# Reading a minibinder's interface with a PilZ domain

The starting design is a helical, 80-residue minibinder that rests mainly its first two helices against a PilZ domain-containing protein from Alphaproteobacteria.

Target: MRPCVNFGSNLAYSEIRREGREDVYYRARAFGPDAKQLNFIIVNISPHGLMARCDDAFETGARIRVVLPHAGTVVADVRWALGGRIGCQFERAIDLASYYELISTMVKAK

Starting design: SPNFIDEMMNFMSLDEMVDAIADHLKQKGYGIKLTKEVKKVFAKAIKAIKKAAKKSGESSEEQFLEAIIKMLRANGINVQ

Folding the sequences together gives this model.
Amino acid sequence: MRPCVNFGSNLAYSEIRREGREDVYYRARAFGPDAKQLNFIIVNISPHGLMARCDDAFETGARIRVVLPHAGTVVADVRWALGGRIGCQFERAIDLASYYELISTMVKAK
Amino acid sequence: SPNFIDEMMNFMSLDEMVDAIADHLKQKGYGIKLTKEVKKVFAKAIKAIKKAAKKSGESSEEQFLEAIIKMLRANGINVQ
Repeated sequence: MRPCVNFGSNLAYSEIRREGREDVYYRARAFGPDAKQLNFIIVNISPHGLMARCDDAFETGARIRVVLPHAGTVVADVRWALGGRIGCQFERAIDLASYYELISTMVKAK
Repeated sequence: SPNFIDEMMNFMSLDEMVDAIADHLKQKGYGIKLTKEVKKVFAKAIKAIKKAAKKSGESSEEQFLEAIIKMLRANGINVQ
């Protein structure tokens, strides 16, 4: 599916891989493998994972804990880190009811 | 297992990926001016490297970044 939103038509690419992600700007409490609190700003999220602005370095597979509204503390695996951003996949997907409440909170806080 | 580029594309658009890689190169000490023309070359380079990595089965972040820089320079982009 090709979404109607395209930030740069000259970059002709599919946004299907991003489909289902909500763009947000939400400062979340998050903790690294050593329990150190991170500077962590979620910039998009889906029921299965998130991307955040975070300056801390992590290896692929590092496990972090993120405190999310309505979903509680979730465990996420770092899939990549580059350019002050990290992509994380939740160990367990957020149930849809909690996710829609989470989105309502994150969009209002933006 | 998925390669590095495919993992990132699950989280962002190609245009966002160009910005992320450019920010990363700046953190490594490279000087790059992100004009519209440069972004086009960047995006083409990402696609080409993704295709090449698919045939080889994977590439490391280091190899990916080296390939990006090489392709930018081959296209006349100043990467200090």

Binder helix 1 lays F4, M8 and F11 on the target's strands, around target W80 and L82, while binder E7 pairs with target R79. Helix 2 meets target L82, G83 and R85.

All structures and outcomes here are computed, and none is measured. Each mutant is compared with the working design, the best so far. Residues belong to the binder unless marked as the target's.

## Helix 1 and the target's strands

What does F11→L/A43→F do?

Prediction: It is very harmful. F11 packs against target R21, L50, M51, R79, W80, G87 and C88. Leucine retains only R21, W80 and G87 of these, and the binder shifts. Position 43 makes no lasting contact, so an underfilled site at 11 is the likelier cause.

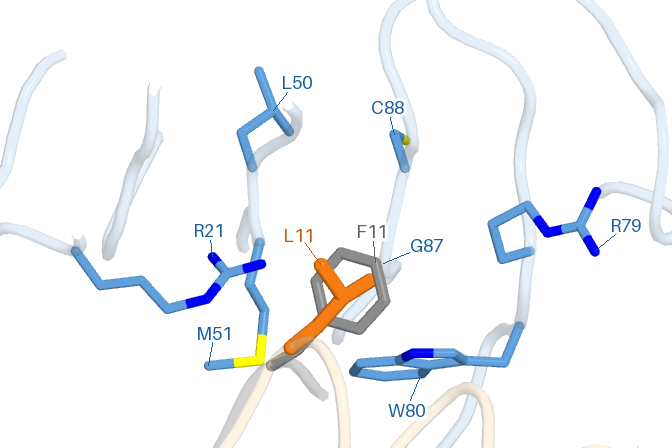
F11→L (old side chain gray, new orange) among target residues in blue, including R21, M51 and W80. Here and below, any dashes link polar atoms that lie close in one sampled model; the text follows the consensus of the predictions, so the two can differ.

How does E7→R/S13→D fare?

Prediction: Binding is essentially unchanged. R7 trades a salt bridge with target R79 for like-charge proximity, but hydrogen bonds to that residue's backbone and to target W80 may compensate. Position 13 stays off the target.

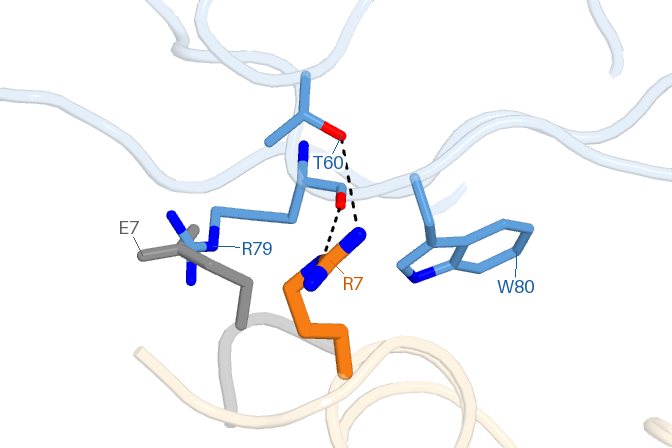
E7→R beside target R79 and W80.

What follows from F11→L/K36→V?

Prediction: The mutant binds much more weakly. Leucine loses packing on target R21, R79 and C88, and the pose moves. Position 36 makes no steady contact, again implicating the loss of the broad, flat ring.

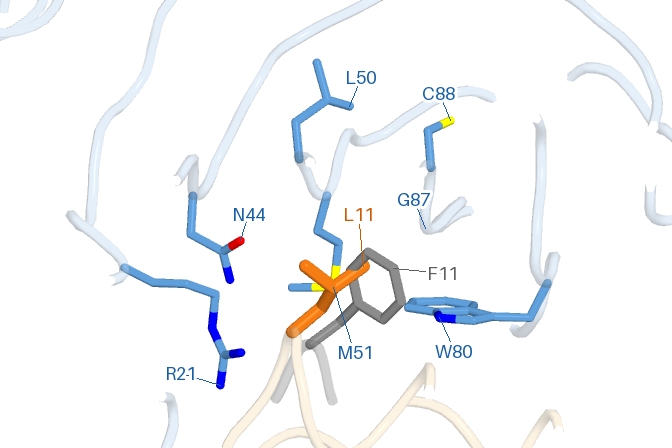
F11→L near target L50, M51 and W80.

What about M8→D/E61→Q?

Prediction: Binding is severely impaired. M8 covers target W80 and L82, whereas D8 holds no contact and Q61 only grazes the target. The binder shifts, and F4 leaves target L82. A carboxylate probably suits this greasy surface poorly.

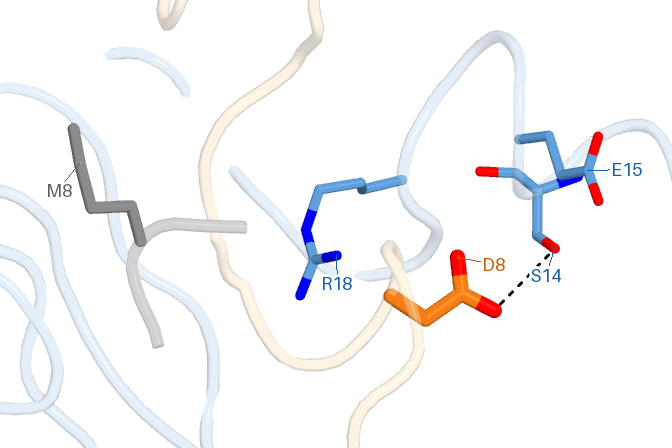
M8→D with the designs superimposed, showing target S14, E15 and R18.

How does M8→R/L14→M/K47→V/E61→K compare?

Prediction: It binds far more weakly. R8 keeps target W80 but loses L82. K61 exchanges packing on target L82 for a hydrogen bond to target A81's backbone, and H24 releases target G83. Positions 14 and 47 make no contact. Reduced cover of target L82 may contribute.

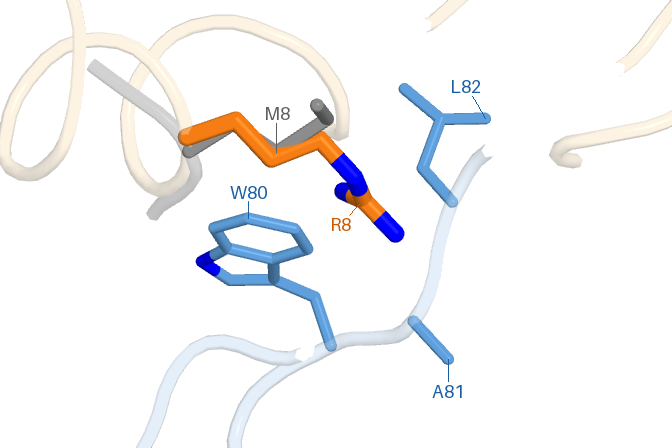
M8→R beside target W80, A81 and L82.

What is the effect of D6→E/F11→Y/K50→R/V79→L?

Prediction: Binding improves, and this becomes the working design. Y11 preserves phenylalanine's packing and adds a hydrogen bond to target C88's backbone. E6 brushes target R17, R50 sits near that same positive charge, and L79 makes no contact. The tyrosine hydroxyl is a plausible contributor, though no mutant isolates it.

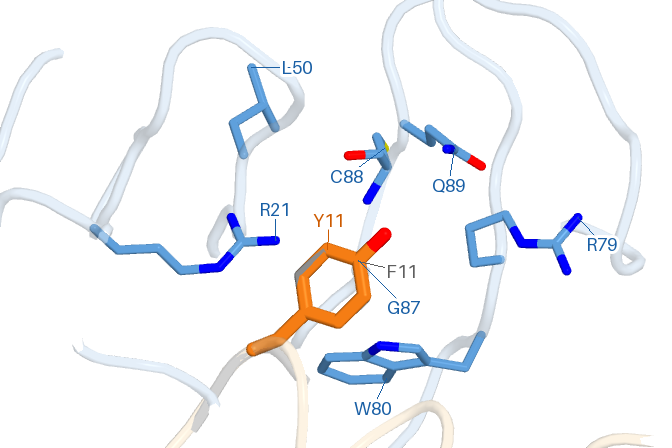
F11→Y among target R21, W80, G87 and C88.

## Helix 2 and the loop leading into it

What happens with E6→R/A20→N?

Prediction: The pair is very harmful. R6 loses the light touch on target R17. N20 keeps alanine's packing on target R85 and hydrogen-bonds to it and to target L82's backbone, yet D23 and Q27 stop packing on target G83. The larger residue may prop the helix away.

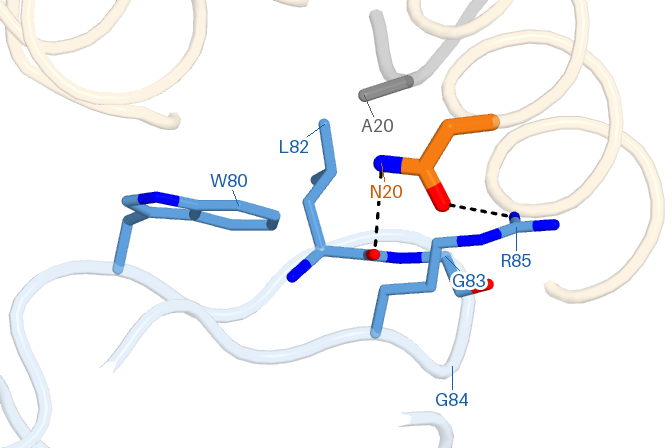
A20→N near target L82, G83 and R85.

How does N10→Q/M12→Q/D19→N/R50→L perform?

Prediction: Binding is greatly impaired, and no reliable pose emerges. In the working design, N10 hydrogen-bonds to target R17 and R21, and M12 packs on target M51 and W80. Polar glutamine may replace that methionine poorly, but the cause is uncertain.

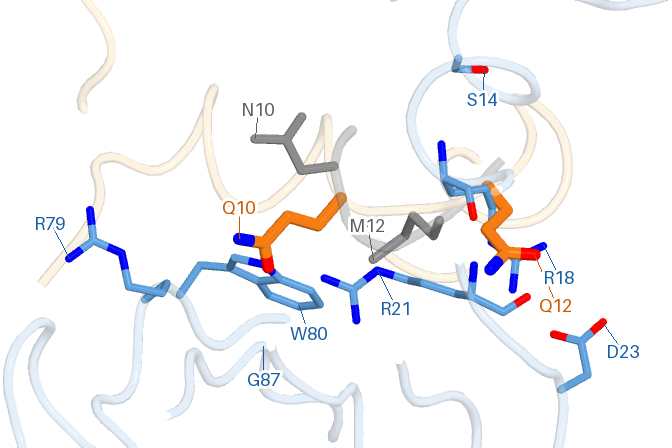
N10→Q/M12→Q overlaid on the earlier pose, near target R18, R21 and W80.

What does S13→I/L14→I/A20→F/E61→Y bring?

Prediction: It binds much more weakly. I13 packs on target R18, F20 spreads over target L82, G83 and R85, Y61 stays on target L82, and I14 makes no contact. However, D23 loses its salt bridge to target R85 and H24 its hydrogen bond to target G83. Bulk at 20 again seems to displace useful neighbors.

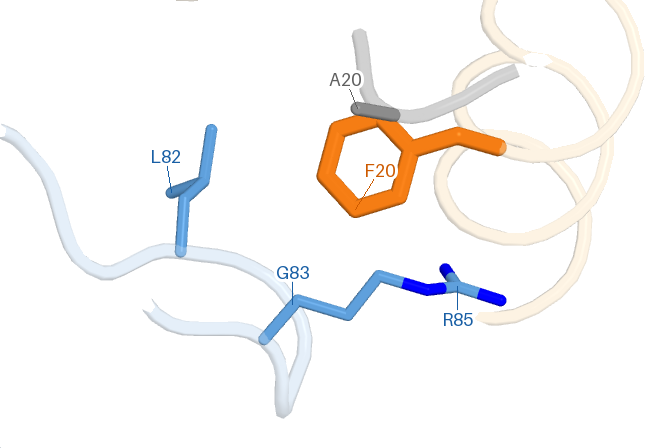
A20→F against target L82, G83 and R85.

What comes of M12→H/D23→S?

Prediction: The substitutions are highly harmful, leaving the binder's placement uncertain. They remove both the methionine lying on target M51 and W80 and the aspartate paired with target R85. Either loss could matter.

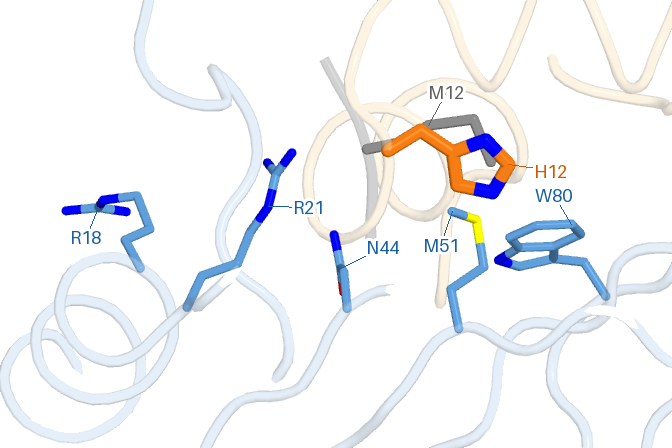
M12→H near target M51 and W80.

## The surface around target W80 and L82

How does E6→V/M8→A/Y11→L/D23→E turn out?

Prediction: Binding weakens sharply. V6 makes no contact, A8 loses target L82, L11 packs only on target R21 and W80, and the pose shifts. E23 forms salt bridges with both target R53 and R85, apparently too little to offset the diminished packing.

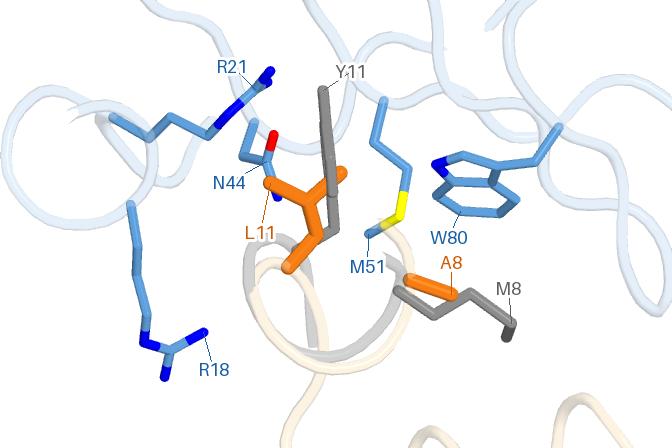
Y11→L/M8→A with the designs superimposed, near target R21, M51 and W80.

What does F4→Y/E6→P change?

Prediction: It impairs binding. Y4 moves from target L82 to W80 and A81, and P6 loses touch with target R17. The hydrogen bonds from Y11 to target C88 and H24 to target G83 disappear. Proline might distort helix 1, though the relocated ring could also be responsible.

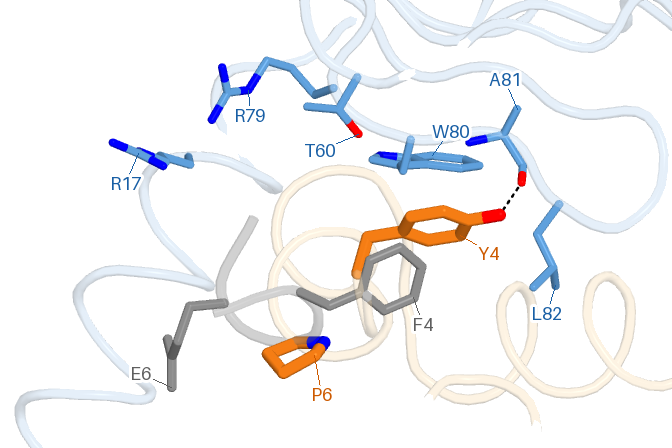
F4→Y/E6→P with target R17, W80, A81 and L82.

What about F4→Y/E6→D/M8→F/M9→G?

Prediction: The mutant binds far more weakly and has no dependable pose. F4 and M8, both on target L82, are replaced, as is M9, which packs on target S14. Glycine may loosen the helix, but there are no reliable contacts to explain the result.

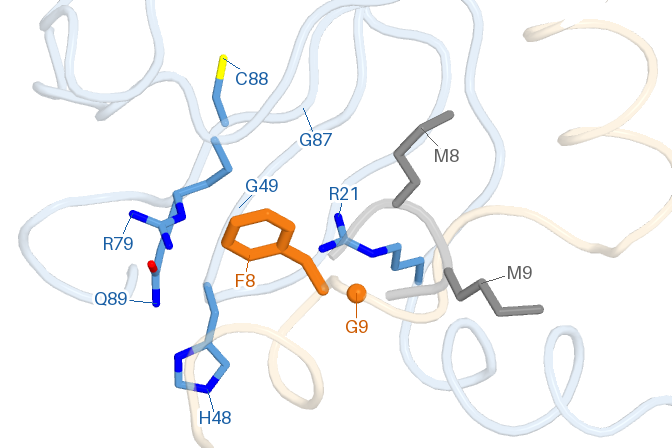
M8→F/M9→G overlaid on the earlier pose, with target R21, R79 and C88.

How does M9→A/I21→T fare?

Prediction: It binds more tightly and is carried forward. A9 gives up target S14 and skims R18, while T21 touches target L82 as lightly as isoleucine does. F4 gains target W80, though Y11 loses target R79 and L65 its packing on target L82. These contacts do not clearly explain the gain.

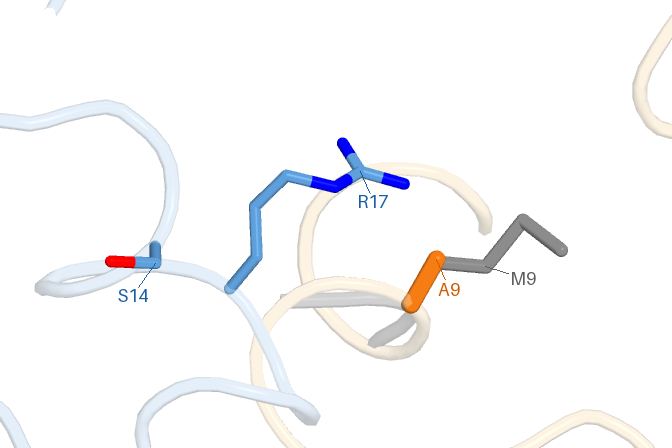
M9→A near target S14 and R17.

What follows from E7→Y/A9→W/Y11→L/H24→Y?

Prediction: Binding is badly impaired, with no trustworthy placement. The substitutions remove E7's salt bridge partner charge for target R79, the ring at 11 and the histidine bonded to target G83, while adding bulk at 9. Their effects cannot be separated.

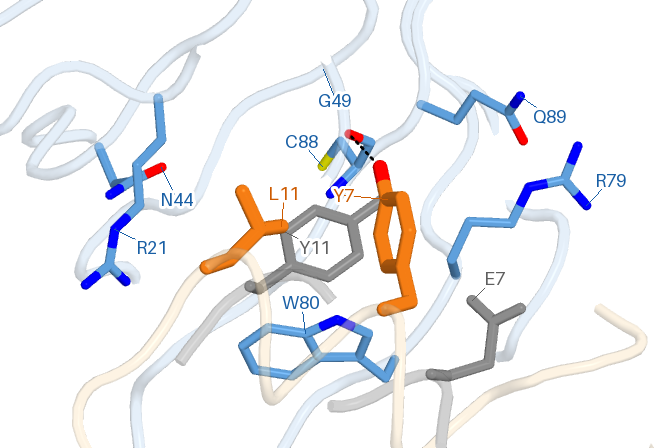
Y11→L/E7→Y near target R79, W80 and C88.

What is the effect of M8→W/Y11→A?

Prediction: It is very harmful. W8 retains methionine's contacts with target W80 and L82, but A11 packs only on target W80 and cannot make the hydrogen bond to target C88. E16 also loses its salt bridge with target R18. The emptied site at 11 is the likelier culprit.

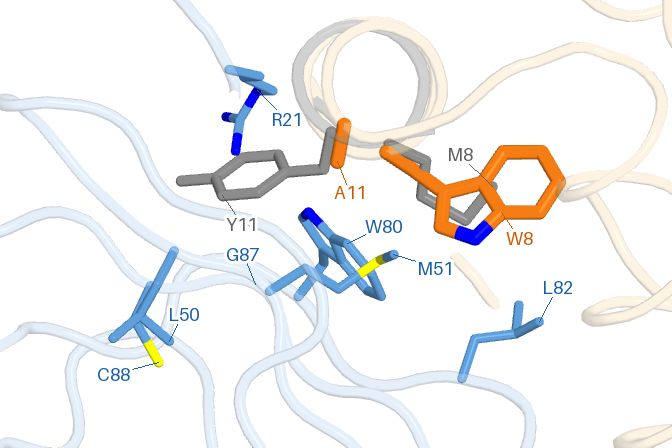
Y11→A/M8→W among target M51, W80, L82 and C88.

## Helices 3 and 4

What does S56→T/L65→V do?

Prediction: It is harmless but offers no clear gain, so the working design stays. Position 56 remains off the target, and V65, like leucine, only grazes target L82.

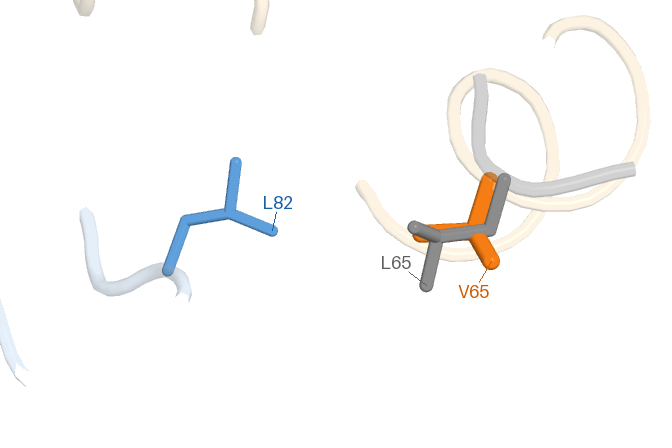
L65→V beside target L82.

## What this target wants

The best design carries D6→E/M9→A/F11→Y/I21→T/K50→R/V79→L. It has a confidently modelled interface and is predicted to bind much more tightly than the start.

Final design: SPNFIEEMANYMSLDEMVDATADHLKQKGYGIKLTKEVKKVFAKAIKAIRKAAKKSGESSEEQFLEAIIKMLRANGINLQ

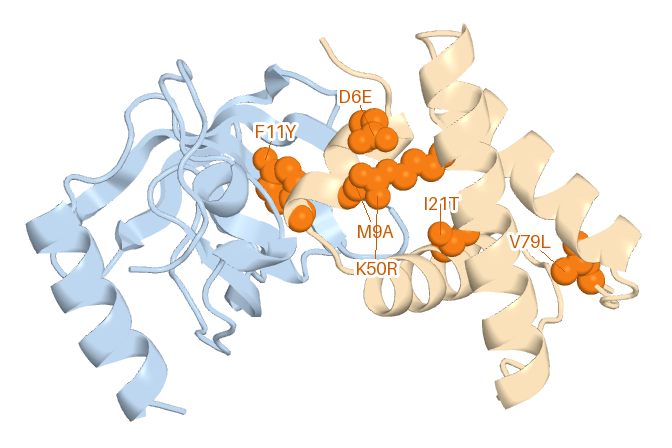
The final complex, with the target pale blue, the binder pale orange and side chains differing from the start as orange spheres.

The predictions favor an aromatic ring at binder position 11, particularly a tyrosine that packs among target L50, M51 and W80 and hydrogen-bonds to C88's backbone. Around it they favor nonpolar side chains, F4, M8 and M12, covering target M51, W80 and L82. On helix 2 they favor a small residue at 20, an acid at 23 facing target R85, and H24 bonded to target G83. The salt bridge at position 7 appears replaceable.

They disfavor leucine or alanine at 11, charge at 8, polar replacements at 12, larger residues at 20, and possibly proline or glycine in helix 1. Because every mutant combines substitutions, these preferences remain inferences.